# Fitting a minibinder to a bacterial N-acetyltransferase domain

This site on a bacterial N-acetyltransferase domain-containing protein posed a mixed chemical problem. A strand offered backbone hydrogen bonds, while a nearby helix presented nonpolar side chains among polar and charged ones.

Target sequence: MVLRAFNDDDFAAVHEYGADADVVRYLPGGPNTAGETRAARSRAAAVRQERPRRHDDFAVVLRAEQRLIAACGLHLSEPDSRQRFIGYALNRRHWGRGYATEAARGLLVVGFQHVGLHRIFATCDPANAASARVLEKIGMRREGQLREHVWTKGRWRDSPLYALLQREWRPEPVLQ

Starting binder, 68 residues: TVEFEVDGRRYRVRYPKSSDDDDDDDRITRVTATANPGYVFVILEFADGDEEFHIIYDDGSVVVVLYN

Structure prediction before any mutation:
Amino acid sequence: MVLRAFNDDDFAAVHEYGADADVVRYLPGGPNTAGETRAARSRAAAVRQERPRRHDDFAVVLRAEQRLIAACGLHLSEPDSRQRFIGYALNRRHWGRGYATEAARGLLVVGFQHVGLHRIFATCDPANAASARVLEKIGMRREGQLREHVWTKGRWRDSPLYALLQREWRPEPVLQ
Amino acid sequence: TVEFEVDGRRYRVRYPKSSDDDDDDDRITRVTATANPGYVFVILEFADGDEEFHIIYDDGSVVVVLYN
């Protein structure tokens, strides 16, 4: 698996999951039109040029197939806090194969061991059991629920909050 | 490819930043390898300031991060 910056050749693969109502069901935006996908990629490219960089946004690529299957990221929550959050969106063609967990584990290694973060956290839709399962598999602990946290898709949504402290982090091998 | 040794174990890493075109910007300037419980963390630094991370787990799976 390779995590890399997005480029202009990624548009079709990004739009495939960004226009998929099942993929974006629990996300703040989408399904995207082609124009909306292009606009979002242009904004992300501009944000990437900012200094200091606040967001590490990655294309997730299957190395053998050279296939972009997901996006994931490590994002600054508060300036100078040594704290960031993670998020991902995975093309539904690749669900149920452990790819989200593998990518998220990689983000933890980068965040804790290279960036030197104290805390990494995530939120998800309370109905998104698959996302909650990924966060538990990577060793996050549920800390609570942010009530009416996000306005999305015509309603206020609660957000279960998961977090992991640097001192709690144990990069366990996958035993199979 | 680049070869190194960590804790008496030898590793060979093939990296996506190609060396095929003899570009000095693709030249490796430093290799750092750290043994951890369950994985080895490898940082490749290139002449242009780009970094690659290779996370090599004990089960043989690898996550490569192009960090630039």
């Amino acid at each position: 698996m390779v995590l890399r910056a997005f480029n202009d050749d990624d548009f079709a693969a990004v739009h495939e999951y960004g226009a998929d109502a099942d993929v974006v069901r629990y996300l703040p935006g989408g399904p995207n039109t082609a124009g909306e996908t292009r606009a979002a990629r242009s904004r992300a490219a501009a944000v990437r040029q900012e200094r200091p960089r606040r967001h590490d946004d990655f294309a997730v690529v299957l190395r053998a197939e050279q296939r972009l299957i997901a996006a994931c990221g490590l994002h600054l929550s508060e300036p100078d806090s040594r704290q960031r959050f993670i998020g991902y969106a995975l093309n539904r063609r690749h669900w149920g194969r452990g790819y989200a967990t593998e990518a998220a584990r990689g983000l933890l290694v980068v965040g804790f061991q290279h960036v030197g973060l104290h805390r990494i956290f995530a939120t998800c839709d309370p109905a998104n059991a698959a996302s909650a399962r990924v966060l538990e598999k990577i060793g996050m602990r549920r800390e609570g629920q942010l009530r009416e946290h996000v306005w999305t898709k015509g309603r206020w949504r609660d957000s279960p909050l998961y977090a992991l402290l640097q001192r709690e982090w144990r990069p366990e091998p996958v035993l199979q | 490819t680049v070869e190194f040794e960590v804790d008496g174990r030898r590793y060979r890493v093939r990296y996506p930043k190609s060396s095929d075109d003899d570009d000095d910007d693709d030249r490796i300037t430093r290799v750092t390898a750290t043994a951890n419980p369950g994985y080895v963390f490898v940082i490749l630094e290139f002449a242009d300031g780009d970094e690659e991370f290779h996370i090599i787990y004990d089960d043989g799976s690898v996550v490569v991060v192009l960090y630039n």

In the starting model, the binder's last strand paired with the target's Met1 and Leu3, and binder Tyr39, Phe41, Phe53 and Ile55 covered the helix. All structures were predicted, and every binding outcome was computed from them rather than measured. Each candidate was made from the incumbent, the best design so far, and compared with it. Mutations always refer to the binder.

## The pairing strand and its surroundings

Binding-wise, the Val63 to Asp candidate was predicted to be severely impaired. Valine had rested against the target's Glu102, whereas the mutant yielded no reliable pose. Aspartate probably brought an unwelcome negative charge beside that glutamate, and it also suits strands poorly.

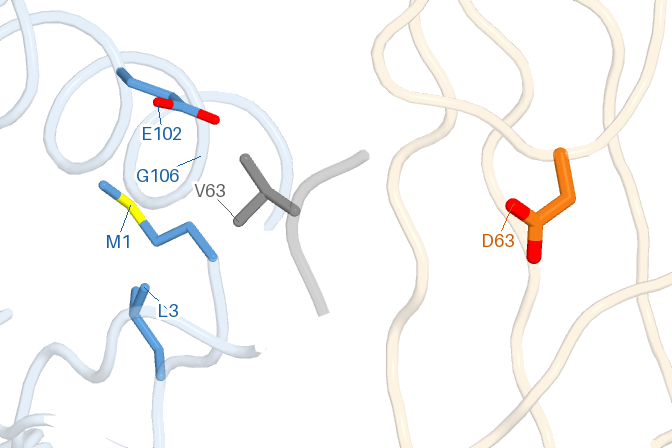
Val63 to Asp laid onto the earlier pose near target Leu3 and Glu102, with the old side chain gray, the new one orange and target residues blue. Throughout, dashed lines are the polar contacts of just the one model drawn; the description keeps to bonds found in a majority of the models.

Under Phe41 to Leu, Glu51 to Asp, Val64 to Arg and Tyr67 to Ile, predicted affinity went down sharply. Leu41 lost contact with target His114, Ile67 gave up the hydrogen bond to target Asp56, and Arg64 sat near the like charge of target Arg63. Any of these could have contributed.

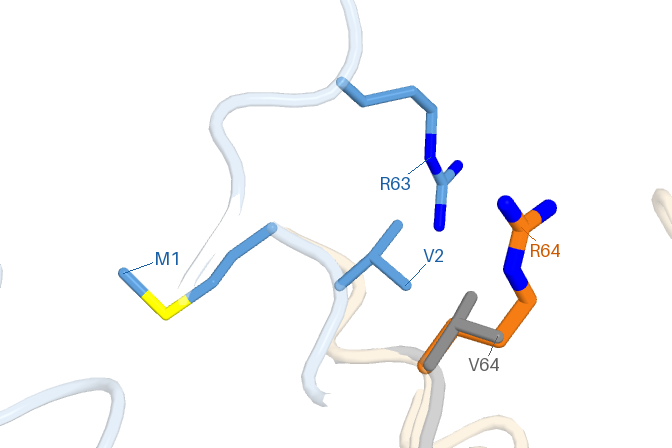
Val64 to Arg, with target Met1, Val2 and Arg63.

Arg14 to Asn, Phe53 to Tyr, Val63 to Ile and Tyr67 to Lys together produced looser predicted binding than the incumbent. Tyr53 added a hydrogen bond to target His114. Lys67 formed a salt bridge with target Asp56, but left the target's Phe58 and approached its positive Arg53. The new polar contacts apparently did not cover the costs.

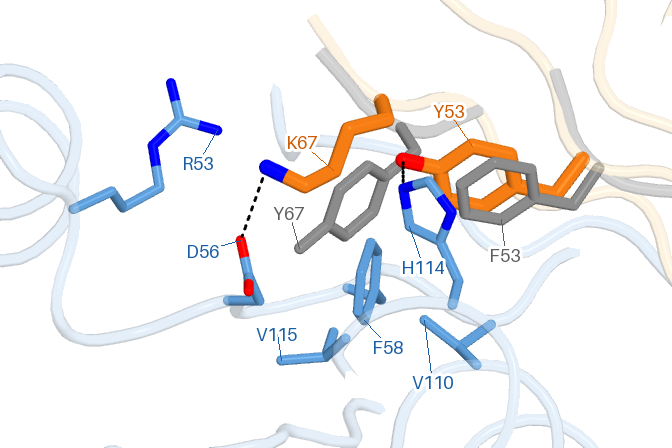
Tyr67 to Lys and Phe53 to Tyr, with target Arg53, Asp56, Phe58 and His114.

Next came Tyr57 to Ala, Val64 to Leu, Val65 to Leu and Tyr67 to His. The computed verdict was a large loss. The pose shifted, and backbone pairing with target Met1 and Leu3 slid from binder position 64 to 65. Positions 65 and 67 both lost target Phe58, suggesting that the displaced strand fitted less well.

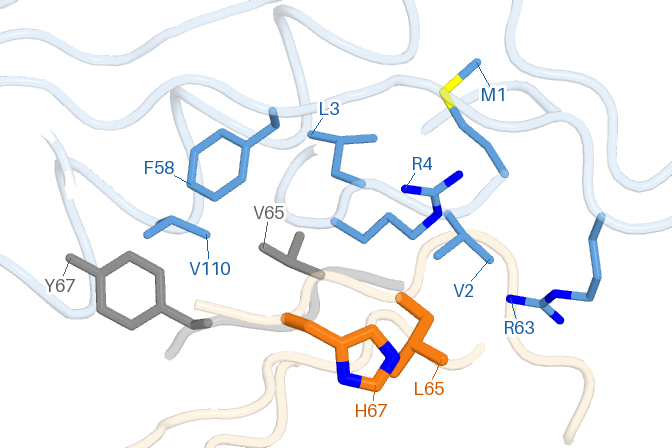
Tyr67 to His and Val65 to Leu, with target Met1, Leu3, Arg4 and Phe58.

The Val64 to Ala candidate seemed, in the model, to bind less strongly than the incumbent. Backbone pairing survived, although contact with target Val2 passed from binder Leu66 to Pro16. Alanine lacks the branch at the beta carbon that favors strand geometry, which may explain the decline.

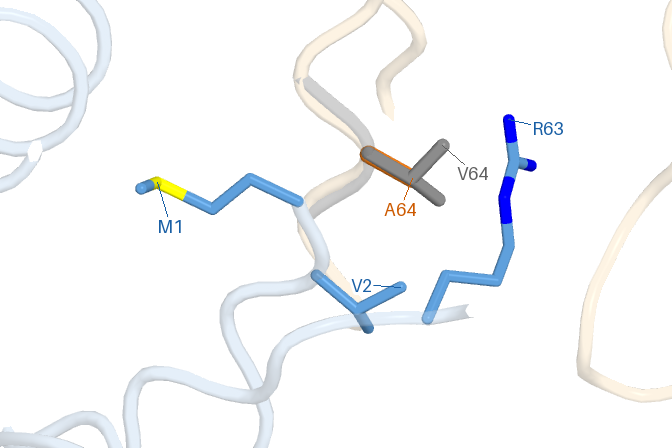
Val64 to Ala, with target Met1, Val2 and Arg63.

With Val63 to Ile, predicted affinity stayed about where it was. Isoleucine still met target Glu102 and also reached target Leu3. The position evidently tolerated a larger branched, nonpolar residue without rewarding it.

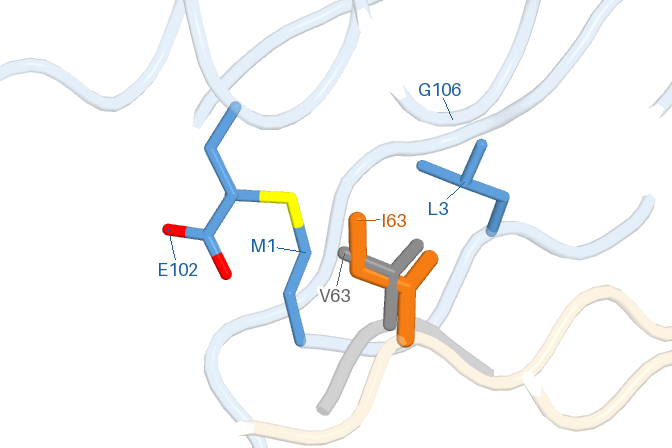
Val63 to Ile, with target Leu3 and Glu102.

Binding-wise, the Pro16 to Tyr candidate was predicted to be improved. Proline had made no lasting contact from its loop, but tyrosine lay against target Val2 and hydrogen-bonded to target Arg63. A long ring with a polar tip plausibly suited this mixed patch. The candidate became the incumbent.

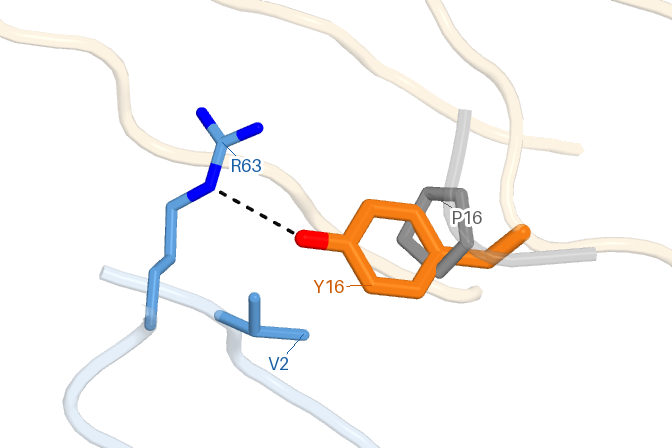
Pro16 to Tyr, with target Val2 and Arg63.

## The helix face and the adjoining strand

Under Asn36 to His, Tyr39 to Trp, Val62 to Ile and Leu66 to Phe, expected affinity went down steeply. Tryptophan reached target Trp169 and Pro171, but positions 36 and 39 no longer hydrogen-bonded to target Gln113, and Phe66 lost target Val2. Extra bulk seemed a poor substitute, though no mutation was isolated.

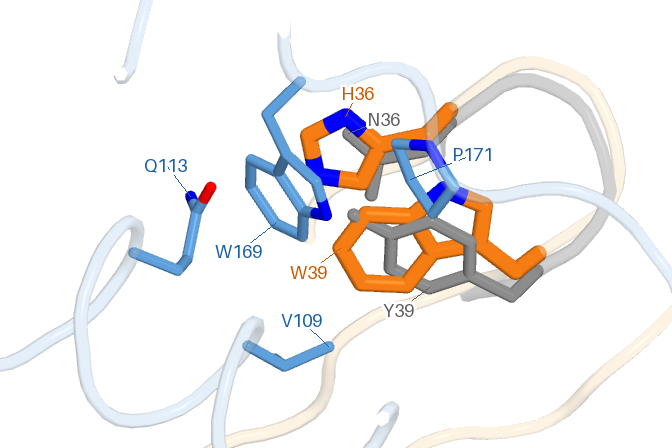
Tyr39 to Trp and Asn36 to His, with target Val109, Gln113, Trp169 and Pro171.

Tyr16 to Gln, Phe41 to Gln, Glu51 to His and Phe53 to Ile produced far looser modelled binding than the incumbent. Gln16 only grazed the patch that tyrosine had covered. Gln41 hydrogen-bonded to target Gln113 but abandoned the target's Val109 and His114, while Ile53 lost its Val110. Removing so much aromatic surface at once probably hurt.

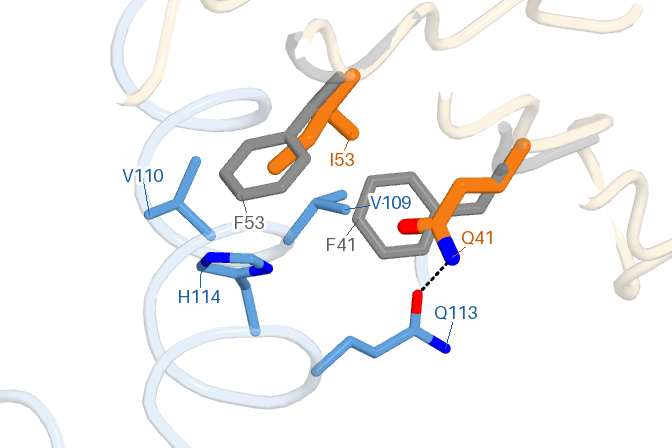
Phe41 to Gln and Phe53 to Ile, with target Val109, Val110, Gln113 and His114.

For Val64 to Thr, the computed verdict was neutral. Threonine preserved backbone pairing and traded contact with target Val2 for a hydrogen bond to target Arg63. It is beta-branched like valine, which could explain why it was tolerated where alanine was not.

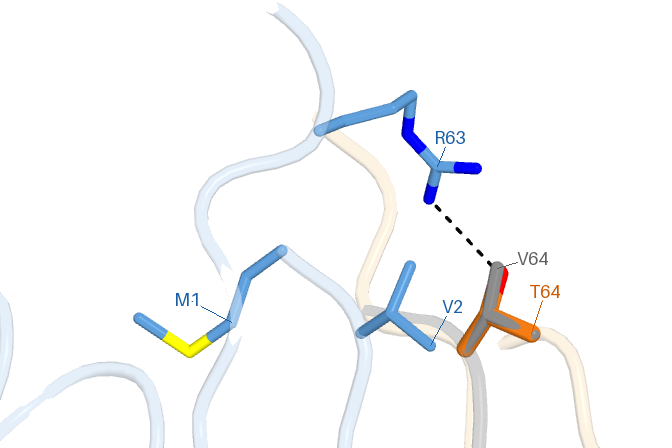
Val64 to Thr, with target Met1, Val2 and Arg63.

The Tyr57 to Glu candidate appeared in the prediction to bind about as strongly as the incumbent. Tyrosine had only brushed target Arg105, Gly106 and Val109. Glutamate stayed at the fringe of Arg105 without forming a salt bridge, so little seemed to be at stake.

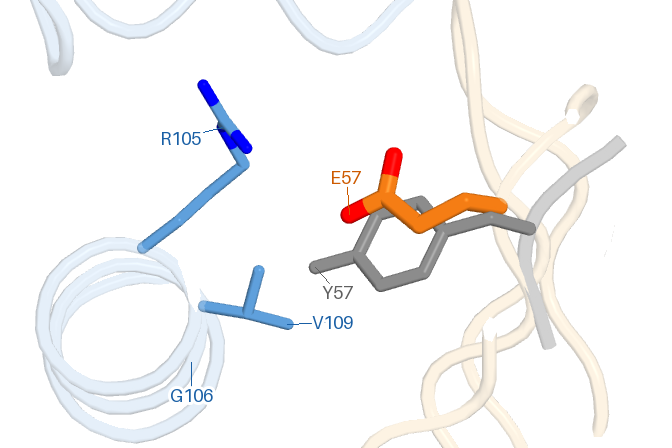
Tyr57 to Glu, with target Arg105, Gly106 and Val109.

With Ile43 to Thr, computed affinity remained roughly level. Position 43 lost its contact with target His114, as did binder Phe41, but binder Tyr67 gained one, perhaps compensating.

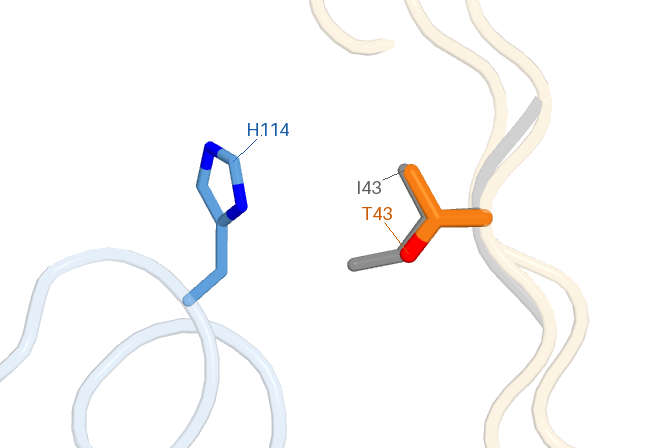
Ile43 to Thr, with target His114.

Binding-wise, the Val65 to Pro candidate was predicted to be badly impaired. Valine had nestled against target Leu3 and Phe58, and with proline no trustworthy pose emerged. Proline lacks an amide hydrogen and restricts the backbone, so it likely distorted the pairing strand.

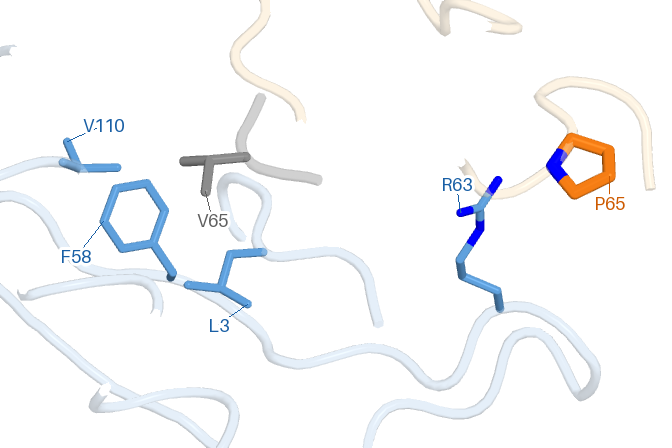
Val65 to Pro laid onto the earlier pose, with target Leu3, Phe58 and Val110.

Under Pro37 to Gln, Phe53 to Pro, Tyr57 to Asn and Val64 to Ala, predicted affinity went down markedly. The complex could not be placed with confidence. Proline in a strand, replacing a ring that had covered target Val110 and His114, was one suspect. Ala64, already unfavorable alone, was another.

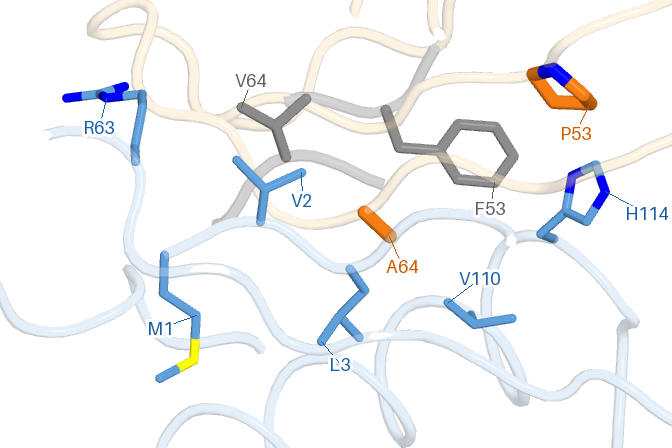
Val64 to Ala and Phe53 to Pro, with target Met1, Leu3, Val110 and His114.

Tyr39 to Lys produced much looser predicted binding than the incumbent. Tyrosine had leaned on target Val109 and hydrogen-bonded to target Gln113, whereas lysine held no lasting contact. Binder Asn36 also lost its bond to Gln113, and binder Ile55 left target Gly106, suggesting that the tyrosine had helped seat its neighbors.

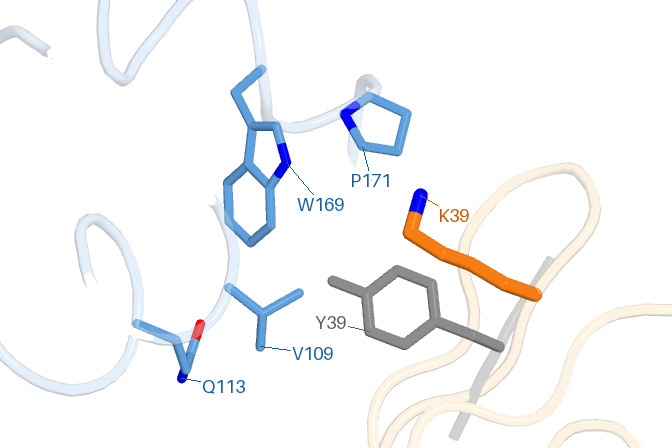
Tyr39 to Lys, with target Val109, Gln113, Trp169 and Pro171.

## Contacts around the target's Arg63 and His114

Thr1 to Met, Asp59 to Asn, Val64 to Thr and Leu66 to Val were scored together. The predicted verdict was a gain. Binder positions 1 and 59 stayed clear of the target. Thr64 touched target Val2 and hydrogen-bonded to target Arg63, while binder Tyr16 gave up that bond and met target Arg4. Val66 lost target Val2 but kept its backbone pairing and its contact with Arg4.

Since Thr64 alone had been neutral, the benefit presumably required other mutations, although the contacts did not reveal which. All four were carried into the new incumbent.

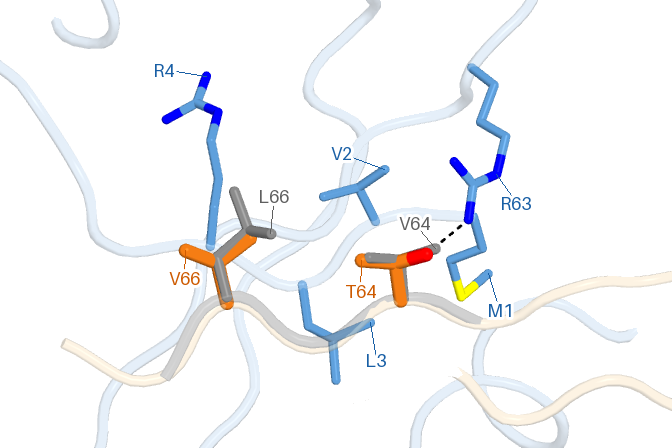
Val64 to Thr and Leu66 to Val, with target Val2, Leu3, Arg4 and Arg63.

The Phe53 to Ile candidate seemed, by prediction, to bind about as strongly as this incumbent. Isoleucine retained target Val110 and His114, which binder Tyr67 now also touched, and binder Tyr16 hydrogen-bonded to target Arg4. A ring thus appeared dispensable at position 53 in this setting, but the mutation was not kept.

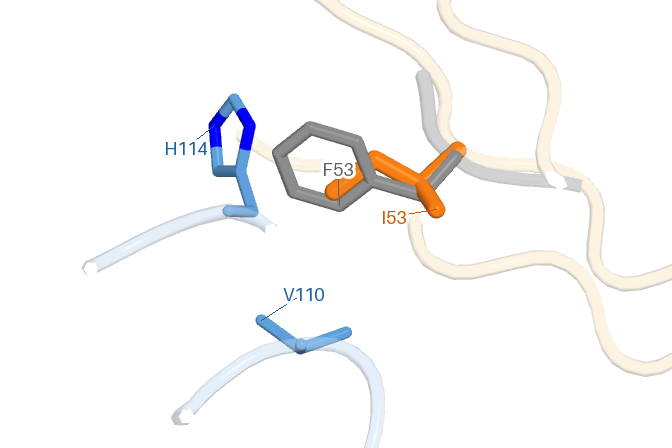
Phe53 to Ile, with target Val110 and His114.

## What the predictions favored at this site

The best design combined Pro16 to Tyr with Thr1 to Met, Asp59 to Asn, Val64 to Thr and Leu66 to Val. Its interface was modelled with confidence, and its predicted binding was far better than the starting binder's.

Final sequence: MVEFEVDGRRYRVRYYKSSDDDDDDDRITRVTATANPGYVFVILEFADGDEEFHIIYDNGSVVTVVYN

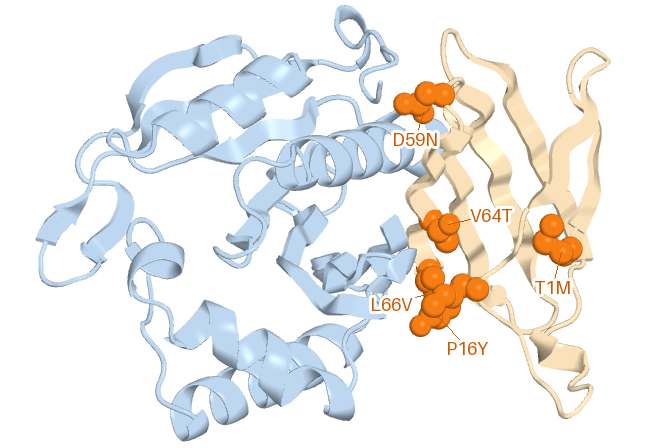
The final complex, with the target pale blue, the binder pale orange and side chains that differ from the start as orange spheres.

The predictions favored an intact strand at binder positions 62 to 66, paired with target Met1 and Leu3. It carried valine or isoleucine at 63, valine or threonine at 64, and valine at 65. Beside it, Tyr16 covered target Val2 and Arg4, while Tyr67 engaged target Asp56 and Phe58.

Along the helix, the models favored Tyr39 and Asn36 hydrogen-bonding to target Gln113. Phe41, Ile55 and either phenylalanine or isoleucine at 53 supplied nonpolar cover, although positions 36, 41 and 67 were never varied alone and 55 was never varied. Positions 43 and 57 accepted polar replacements.

The changes to avoid, by these predictions, were aspartate at 63, alanine at 64, proline at 65 and lysine at 39. An added hydrogen bond or salt bridge did not by itself ensure better predicted binding when existing contacts were given up.